A site that mixes charged side chains, hydrophobic patches and exposed strand backbone poses a chemical problem: a binder must cover the greasy parts while finding partners for the polar groups it takes out of water. Here the site belongs to a PepSY domain-containing protein from Gammaproteobacteria, and the binder is an antibody Fv. All structures and binding effects are computed, not measured.

Target: MVNKSILLSFLIFTGSFLWAAENKAACENISKAQAVSIAQSAIKGKALSASRSKRGDTVVYRVKVLLENGRVRTILVDGCKGQVIKVD

Starting design: VH: EVQLQQSGPELVKPGASVKISCKASGYPFTFNTANWVKQSHGKSLEWIGDISSLTGYTSYNQKFKARATLTVDKSSSTAYMELRSLTSEDSAVYYCVKAVFAKELGVQVYVWGTGTTVTVSS VL: DIVMTQSPASLAVSLGQRATISCRASKSLLEYDENWLHWYQQKPGQPPKLLIYLVSNRFSGVPVRFSGSGSGTDFTLNIHPVEEEDVATYYCQHTNPNRLTFGSGTKLEIK

Predicted structure:
């Protein structure tokens, strides 16, 4: 009967490990600075801001760029693969 | 103009592996994702997976995940797909498909490679 | 994963008439304020060729007789008037950051 308490301790410890694994961060393999650089390669202009948001299991960067004509465009960059998704 | 040239046809035995190449030319530097697609004799199109040439990050269709490996060589602008443990059901045309940001359209679109025919026979 | 159901599997249309091809998604394709649904044409021995991107936008060089419509889960490709060169298989395709998905295809023939 003494070994039953040790088994319960192992199960509790294992359960804690599994719980931590289930809280994985969204995929993000580029920095904010890299997202700005990628956005400026797609659309020429001055970077005004970059914001980060979580979309499902990935991160998306929204980079605002001021064009020569005074317009502001928002470039969406996938934070996992570094791909430009869209220009608003 | 973006062009995707794939390696030539493959004739292989069951149980073997095949590695297919896809070389991009005229590609804008802002596009980093290569996809692979299988087309069977029934004309169905199946996505195998993709890879970012920028980050190396891969995504796979679970159907292929155990047998497929996607890689890129940045210096030669070449993407690769290896498919292992081949069976007759793997006989198909395999396409590389690259996401291209069309600046004039403001969205990404897809460019298709020339296709590589793989034939698995006893 | 999203399942794309395309109908009909084949159709035969007289020259000059309308061909209508349907694509239904198991989940809404609306993301980032766009419906991410594209249409491709494939002739034998060739890779698929983009016809329509983002539901209704004709790709460069695509004749105006090709038109697309729909939103959310239901999408349609229309070819009107049908010409001899339109004999091909047509696919709907959805994309998201994680994968490409395709309809089963519709073979168009001239009767």
């Amino acid at each position: 009967m003494v070994n039953k308490s040790i088994l319960l301790s192992f199960l509790i410890f294992t359960g804690s490990f599994l719980w931590a694994a289930e809280n994985k961060a969204a995929c993000e393999n580029i920095s904010k600075a890299q997202a700005v650089s990628i956005a400026q390669s797609a659309i020429k202009g001055k970077a005004l801001s970059a914001s980060r948001s979580k979309r499902g299991d990935t991160v998306v960067y929204r980079v605002k760029v001021l064009l020569e004509n005074g317009r502001v465009r928002t470039i969406l960059v996938d934070g996992c693969k570094g791909q430009v998704i869209k220009v608003d | 103009e973006v062009q995707l040239q794939q390696s030539g046809p493959e004739l292989v035995k069951p149980g073997a592996s095949v590695k297919i190449s896809c070389k991009a030319s005229g590609y804008p530097f802002t596009f980093n994702t290569a996809n692979w697609v299988k087309q069977s004799h029934g004309k169905s199109l199946e996505w195998i997976g993709d890879i970012s040439s920028l980050t190396g990050y891969t995504s796979y269709n679970q159907k292929f995940k155990a047998r497929a490996t996607l890689t890129v060589d940045k210096s030669s602008s070449t993407a690769y797909m290896e498919l292992r443990s081949l069976t007759s059901e793997d006989s198909a045309v395999y396409y590389c498909v690259k996401a291209v940001f069309a600046k004039e359209l403001g969205v990404q679109v897809y460019v298709w490679g020339t296709g590589t025919t793989v034939t698995v026979s006893s | 994963d999203i399942v794309m159901t395309q109908s009909p599997a084949s159709l035969a249309v007289s020259l000059g008439q309308r061909a209508t091809i349907s694509c239904r998604a198991s989940k809404s394709l609306l993301e980032y304020d766009e419906n991410w649904l594209h249409w491709y044409q494939q002739k034998p021995g060739q890779p698929p060729k983009l016809l329509i991107y983002l539901v209704s936008n004709r790709f460069s060089g695509v004749p105006v007789r090709f038109s697309g419509s729909g939103s959310g889960t239901d999408f349609t490709l229309n070819i009107h008037p049908v010409e001899e060169e339109d004999v091909a298989t047509y696919y709907c395709q959805h994309t998201n950051p994680n994968r490409l998905t395709f309809g089963s295809g519709t073979k168009l023939e001239i009767k």

Numbering is sequential along each chain. Each candidate is built on the template, the best design so far, and its mutations carry forward only if it improves on that template.

## Candidate 1

Problem: Do heavy-chain T30Q and T55Q with light-chain W36M strengthen or weaken the complex?

Solution: They are predicted to weaken it. Heavy-chain residue 30 leaves target S41 and A42, and heavy-chain residue 55 leaves target N29. The slim methionine only grazes target I85, where tryptophan rested. Any of these losses could contribute.

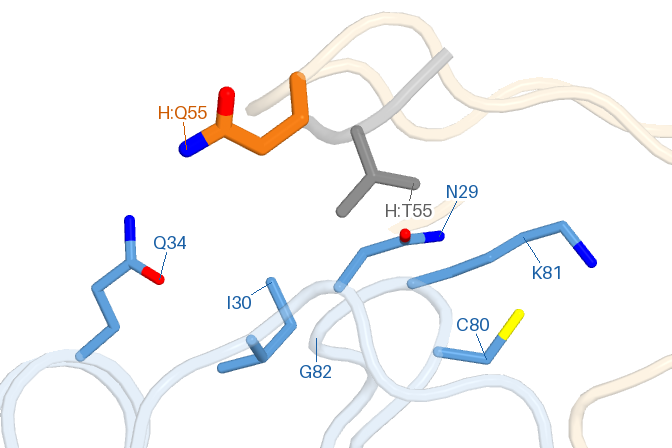
Heavy-chain T55Q, old side chain gray and new orange, with target N29, I30 and Q34 in blue. Here and below, any dashes link polar atoms that lie close in one sampled model; the text goes by what most predictions agree on, which may be fewer bonds.

## Candidate 2

Problem: Is the variant with heavy-chain T30Y and F31W a poorer binder than the template?

Solution: No, it is modelled as equivalent. Tyrosine gives up target S41 and A42, while tryptophan lies against target I38 and hydrogen-bonds through its backbone to target Q83. Gain and loss may cancel.

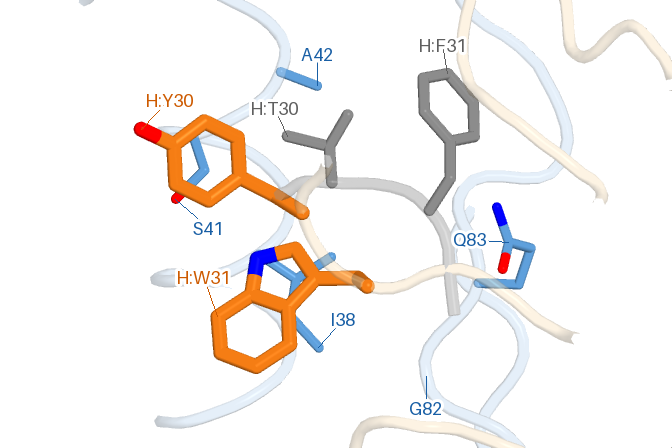
Heavy-chain F31W and T30Y with target I38, S41, A42 and Q83.

## Candidate 3

Problem: Are heavy-chain T30V and Q108F with light-chain Y32H an upgrade?

Solution: No, they are a large predicted downgrade, with no reliable placement of the antibody. Light-chain Y32 covers target R55, V60, L76 and I85 in the template. A smaller, polar histidine may suit that mostly hydrophobic patch poorly, though the other mutations could share the blame.

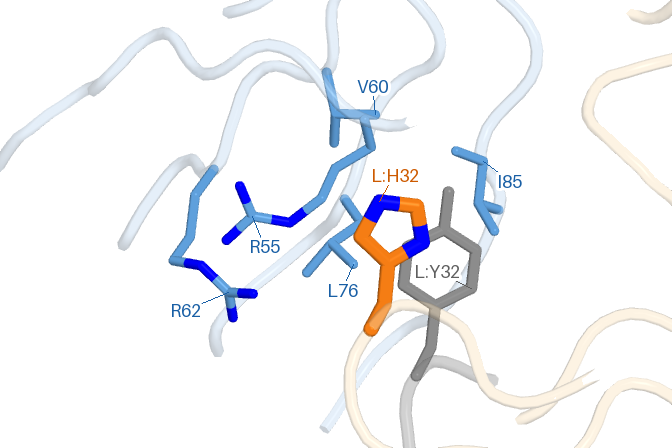
Light-chain Y32H with target R55, V60, L76 and I85.

## Candidate 4

Problem: Are heavy-chain T33S, S52D and G106Y tolerated without loss of affinity?

Solution: No, predicted affinity falls sharply, and the bound arrangement is uncertain. The original residues hydrogen-bond to target Q83, K81 and V87, respectively. One possible cause is that aspartate, unlike serine, cannot donate a side-chain hydrogen bond to the target backbone.

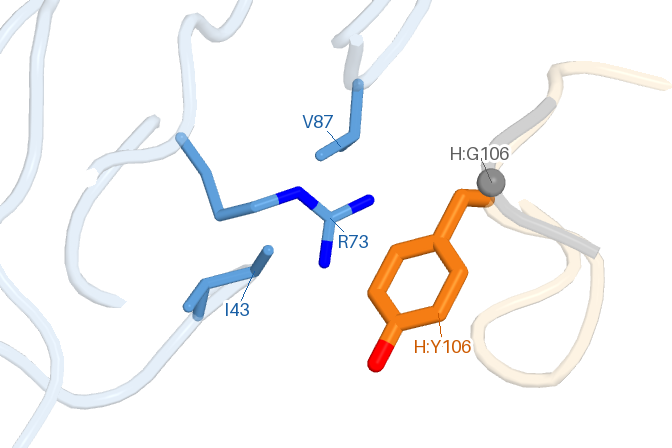
Heavy-chain G106Y with target I43, R73 and V87.

## Candidate 5

Problem: What's the verdict on heavy-chain T33P, S52N and Q108V?

Solution: Unfavourable, with weaker computed binding. Proline, which has no backbone NH, loses the hydrogen bond to target Q83. Asparagine keeps the bond to target K81, and valine meets target V84. The antibody also shifts, and heavy-chain Y57 leaves target C27 and C80.

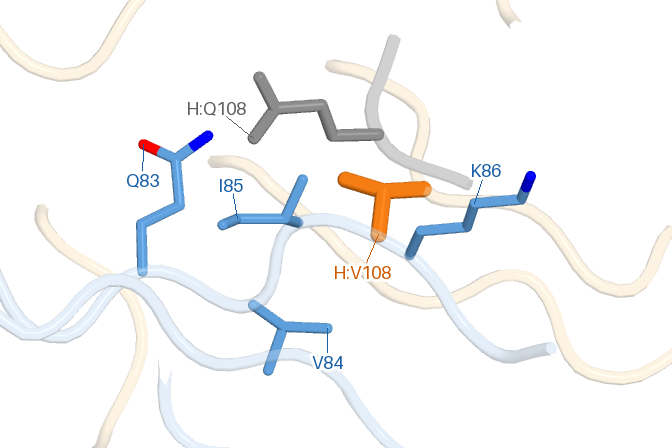
Heavy-chain Q108V with target Q83, V84 and I85.

## Candidate 6

Problem: Would heavy-chain S52N and F101W help or hurt the interaction?

Solution: Hurt, by prediction. Tryptophan still covers target A42, V84 and V87, and asparagine still bonds to target K81. However, heavy-chain G106 loses its backbone bond to target V87, and heavy-chain Y57 leaves both target cysteines. The added bulk may displace these neighbours.

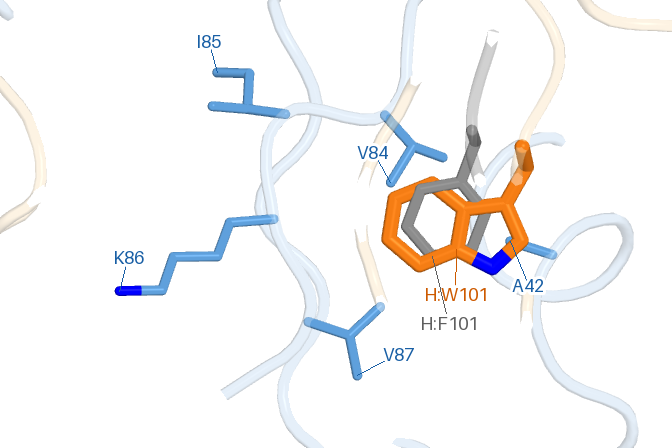
Heavy-chain F101W with target A42, V84 and V87.

## Candidate 7

Problem: Do heavy-chain T30N and S59T strengthen or weaken the complex?

Solution: Neither, in the model. The first mutation forfeits contact with target S41 and A42, and the second a hydrogen bond to target K81, so both interactions appear dispensable.

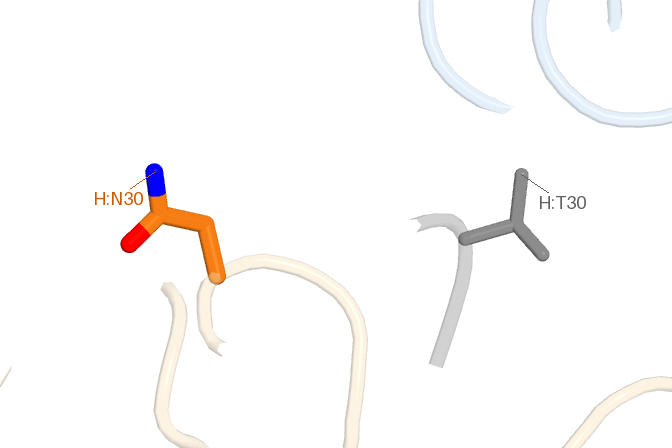
Heavy-chain T30N, with the old binder overlaid on the new pose.

## Candidate 8

Problem: Is the variant with light-chain E31D, Y32F and P97L a poorer binder than the template?

Solution: No, it is predicted to bind better and becomes the template. Aspartate forms a salt bridge with target R55, which glutamate only brushed. Phenylalanine stays against target R55, V60 and L76, suggesting that the hydroxyl is unnecessary. Leucine keeps the backbone bond to target K81 and adds contact with target T58 and I85. Charge pairing and hydrophobic burial may both help.

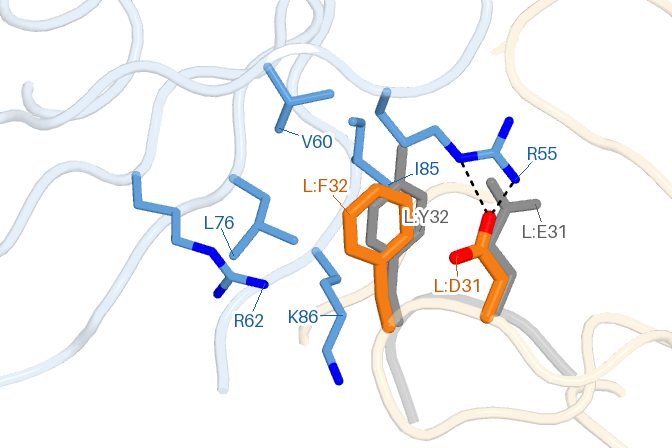
Light-chain Y32F and E31D with target R55, V60, L76 and I85.

## Candidate 9

Problem: Are heavy-chain T33Q and light-chain E34W an upgrade?

Solution: No, they are a predicted downgrade. Glutamine retains the backbone bond to target Q83 but loses threonine's side-chain bond. Tryptophan touches target K86 but cannot replace the salt bridge. Packing seems a poor substitute for these polar pairings.

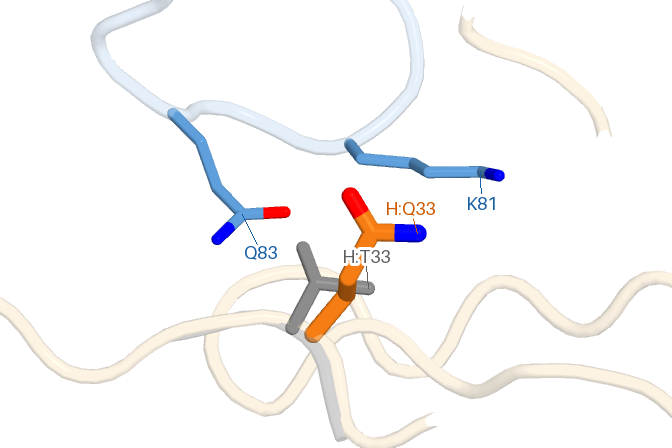
Heavy-chain T33Q with target K81 and Q83.

## Candidate 10

Problem: Are heavy-chain L54F and light-chain E34D tolerated without loss of affinity?

Solution: Yes, predicted affinity even improves, and both join the template. Where leucine touched target G82, the larger phenylalanine reaches hydrophobic target I30 and I38. The shorter aspartate preserves the salt bridge with target K86. Either change could supply the gain.

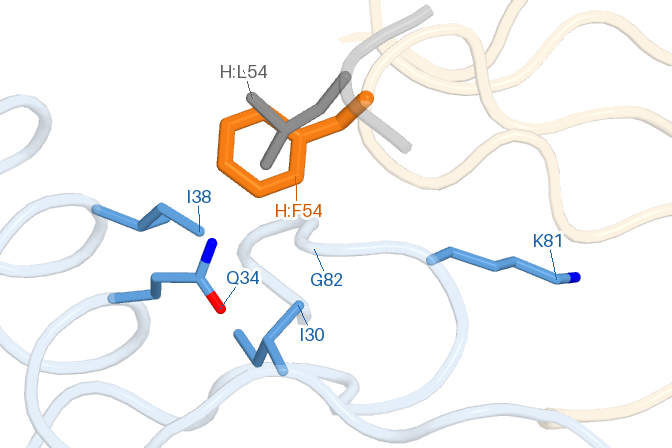
Heavy-chain L54F with target I30, I38 and G82.

## Candidate 11

Problem: What's the verdict on heavy-chain F54S and light-chain D31S?

Solution: Neutral, with computed binding about unchanged, so the template stays. Contact with target I30 and I38 disappears, as does the salt bridge to target R55. A hydrogen bond from heavy-chain S54 to the target G82 backbone, plus new packing around target K86, may compensate.

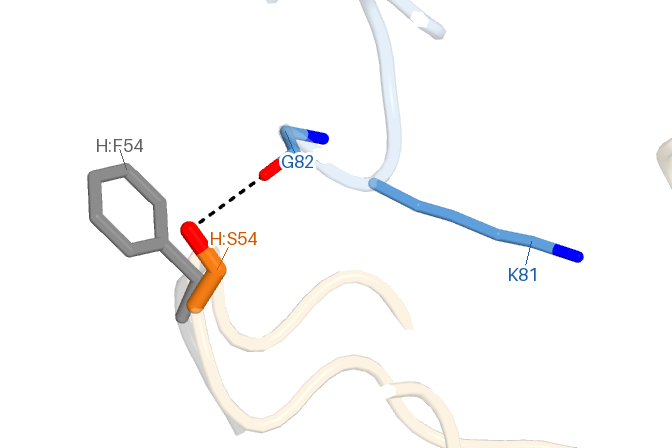
Heavy-chain F54S with target K81 and G82, the old binder overlaid on the new pose.

## Candidate 12

Problem: Would heavy-chain S52I and V107A with light-chain D31G help or hurt?

Solution: They are expected to hurt. Isoleucine loses serine's bond to the target K81 backbone, and heavy-chain F54 leaves target I30 and I38. Alanine, like valine, makes little contact. Glycine drops the bridge to target R55, but candidate 11 tolerates that loss, so suspicion leans toward isoleucine.

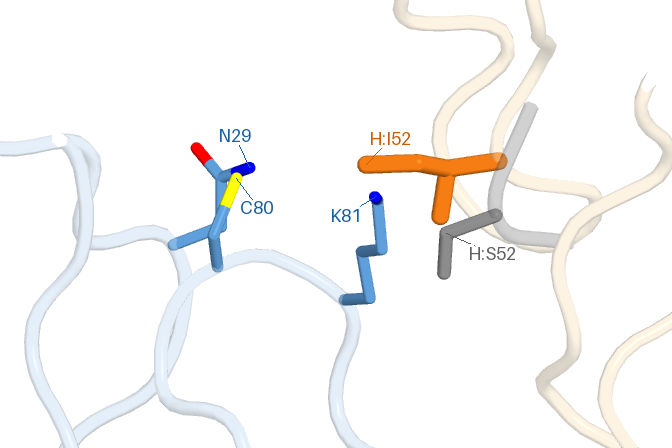
Heavy-chain S52I with target N29, C80 and K81.

## Candidate 13

Problem: Do heavy-chain S52W and G106W with light-chain L97N strengthen or weaken the complex?

Solution: They greatly weaken the modelled complex, leaving no trustworthy structure to inspect. Two tryptophans may crowd positions where small residues meet the target backbone, while polar asparagine replaces a leucine that rested on target T58 and I85.

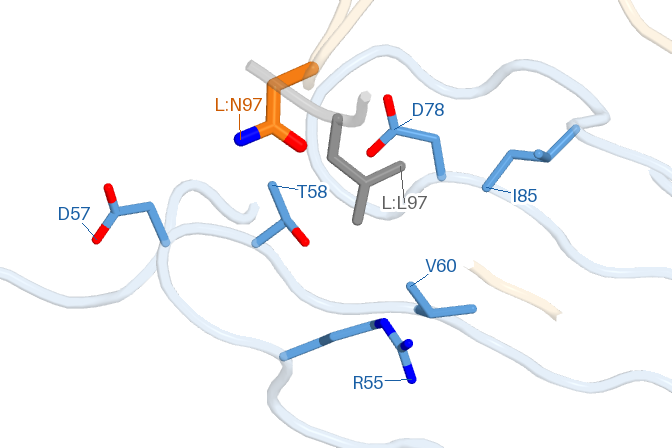
Light-chain L97N with target T58, D78 and I85.

## Candidate 14

Problem: Is the variant with heavy-chain D50Q and Q108P a poorer binder than the template?

Solution: No, it is a better predicted binder and the new template. Local contacts do not explain this: glutamine gives up a salt bridge with target K81, and proline a backbone bond with target I85. The gain may arise elsewhere, as heavy-chain I51 and T58 now meet target N23, and heavy-chain G56 pairs backbones with target K24.

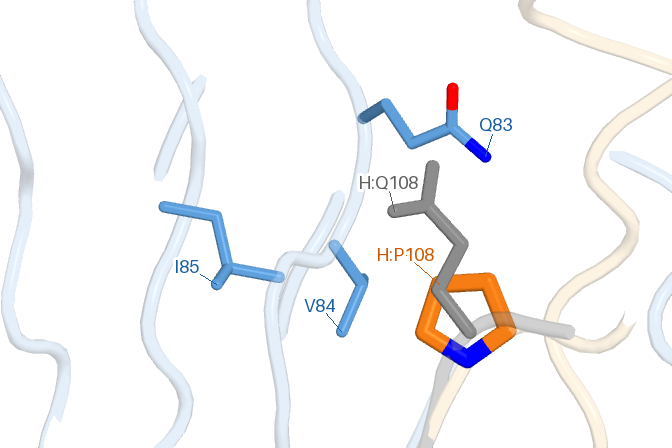
Heavy-chain Q108P with target Q83, V84 and I85, the old binder overlaid on the new pose.

## Candidate 15

Problem: Are heavy-chain F29N, I51V and Y57Q an upgrade?

Solution: No, the prediction is a downgrade. Heavy-chain residue 29 has no lasting contact either way, but valine loses target N23. Glutamine bonds to target N29 yet abandons target A25, A26 and C27, and the antibody shifts. A looser hold on this target loop is a plausible cause.

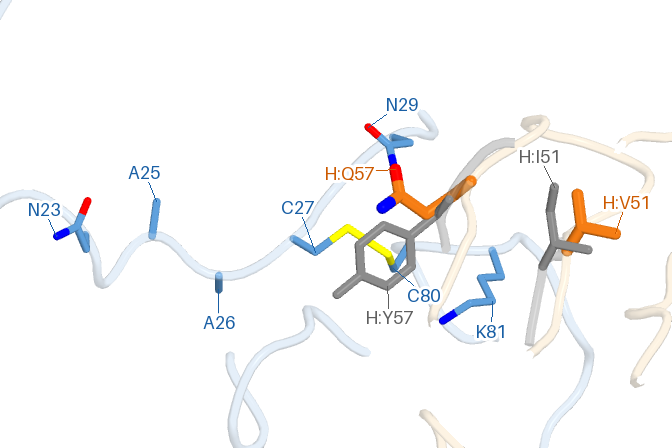
Heavy-chain Y57Q and I51V with target N23, A25, A26, C27 and N29.

## Candidate 16

Problem: Are heavy-chain Y57D and G106F tolerated without loss of affinity?

Solution: No, computed affinity drops. Aspartate gains a salt bridge with target K81 but surrenders the ring's contacts with target A25, A26, C27 and C80. Phenylalanine keeps the backbone bond to target V87 and reaches target R73. The antibody shifts, and the new contacts apparently cannot repay those lost.

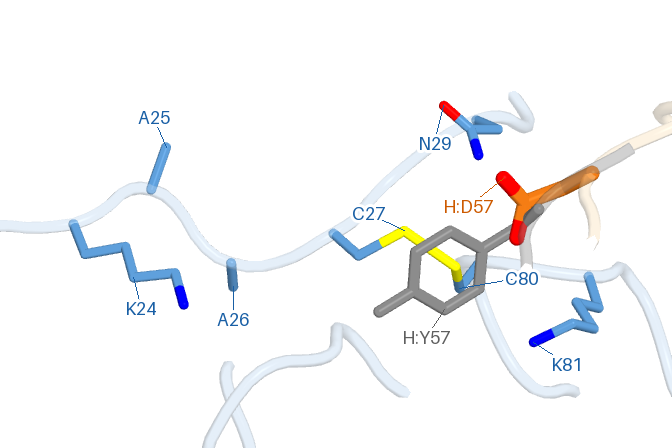
Heavy-chain Y57D with target A25, A26, C27, C80 and K81.

## Candidate 17

Problem: What's the verdict on heavy-chain P28R, G106I and P108H?

Solution: Unfavourable, with weaker predicted binding. The mutated sites offer little explanation: arginine makes no stable contact, isoleucine keeps the backbone bond to target V87, and histidine gains a bond to the target I85 backbone. The cost may be indirect, since heavy-chain T58 loses contacts with target N23 and K24, and heavy-chain K103 leaves target I43.

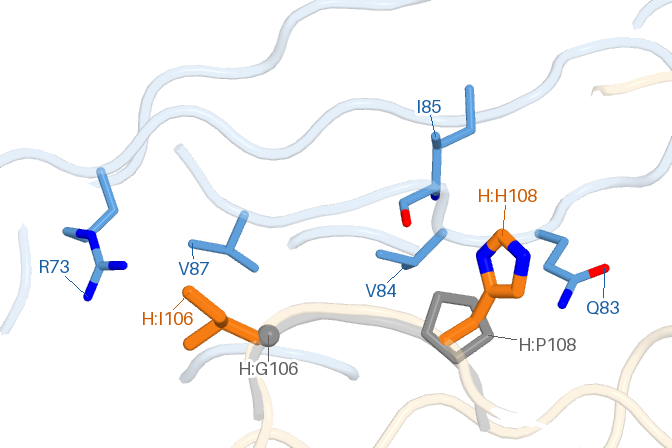
Heavy-chain P108H and G106I with target R73, I85 and V87.

## What the target asks of a binder

Candidate 14 is the best design, predicted to bind far better than the start, with a confidently modelled interface. It carries heavy-chain D50Q, L54F and Q108P and light-chain E31D, Y32F, E34D and P97L.

Final design: VH: EVQLQQSGPELVKPGASVKISCKASGYPFTFNTANWVKQSHGKSLEWIGQISSFTGYTSYNQKFKARATLTVDKSSSTAYMELRSLTSEDSAVYYCVKAVFAKELGVPVYVWGTGTTVTVSS VL: DIVMTQSPASLAVSLGQRATISCRASKSLLDFDDNWLHWYQQKPGQPPKLLIYLVSNRFSGVPVRFSGSGSGTDFTLNIHPVEEEDVATYYCQHTNLNRLTFGSGTKLEIK

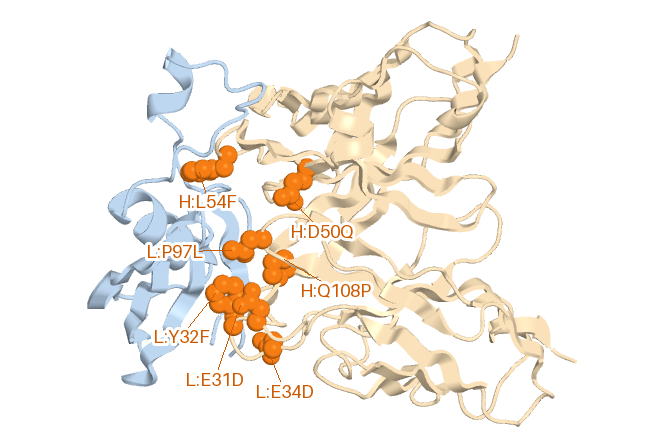
The final complex, target pale blue and binder pale orange, with side chains changed from the start as orange spheres.

Because mutations come in groups, preferences at single positions remain inferences. On the light chain, the predictions favor hydrophobic F32, W36 and L97 around target V60, L76 and I85, and an acid at position 34 facing target K86. The bridge from light-chain D31 to target R55 appears replaceable.

On the heavy chain, they favor aromatic Y57 against target A25 to C27 and C80, and F101 over target A42, V84 and V87. Small heavy-chain residues T33, S52, G56 and G106 supply hydrogen bonds to target Q83, K81, K24 and V87, respectively. Heavy-chain position 54 seems to accept either a ring or a small hydrogen-bond donor.

The predictions argue against enlarging heavy-chain S52 or G106, removing the heavy-chain Y57 ring, or leaving target K86 without its acid. They favor a close fit across the whole site over any single added contact, even a salt bridge.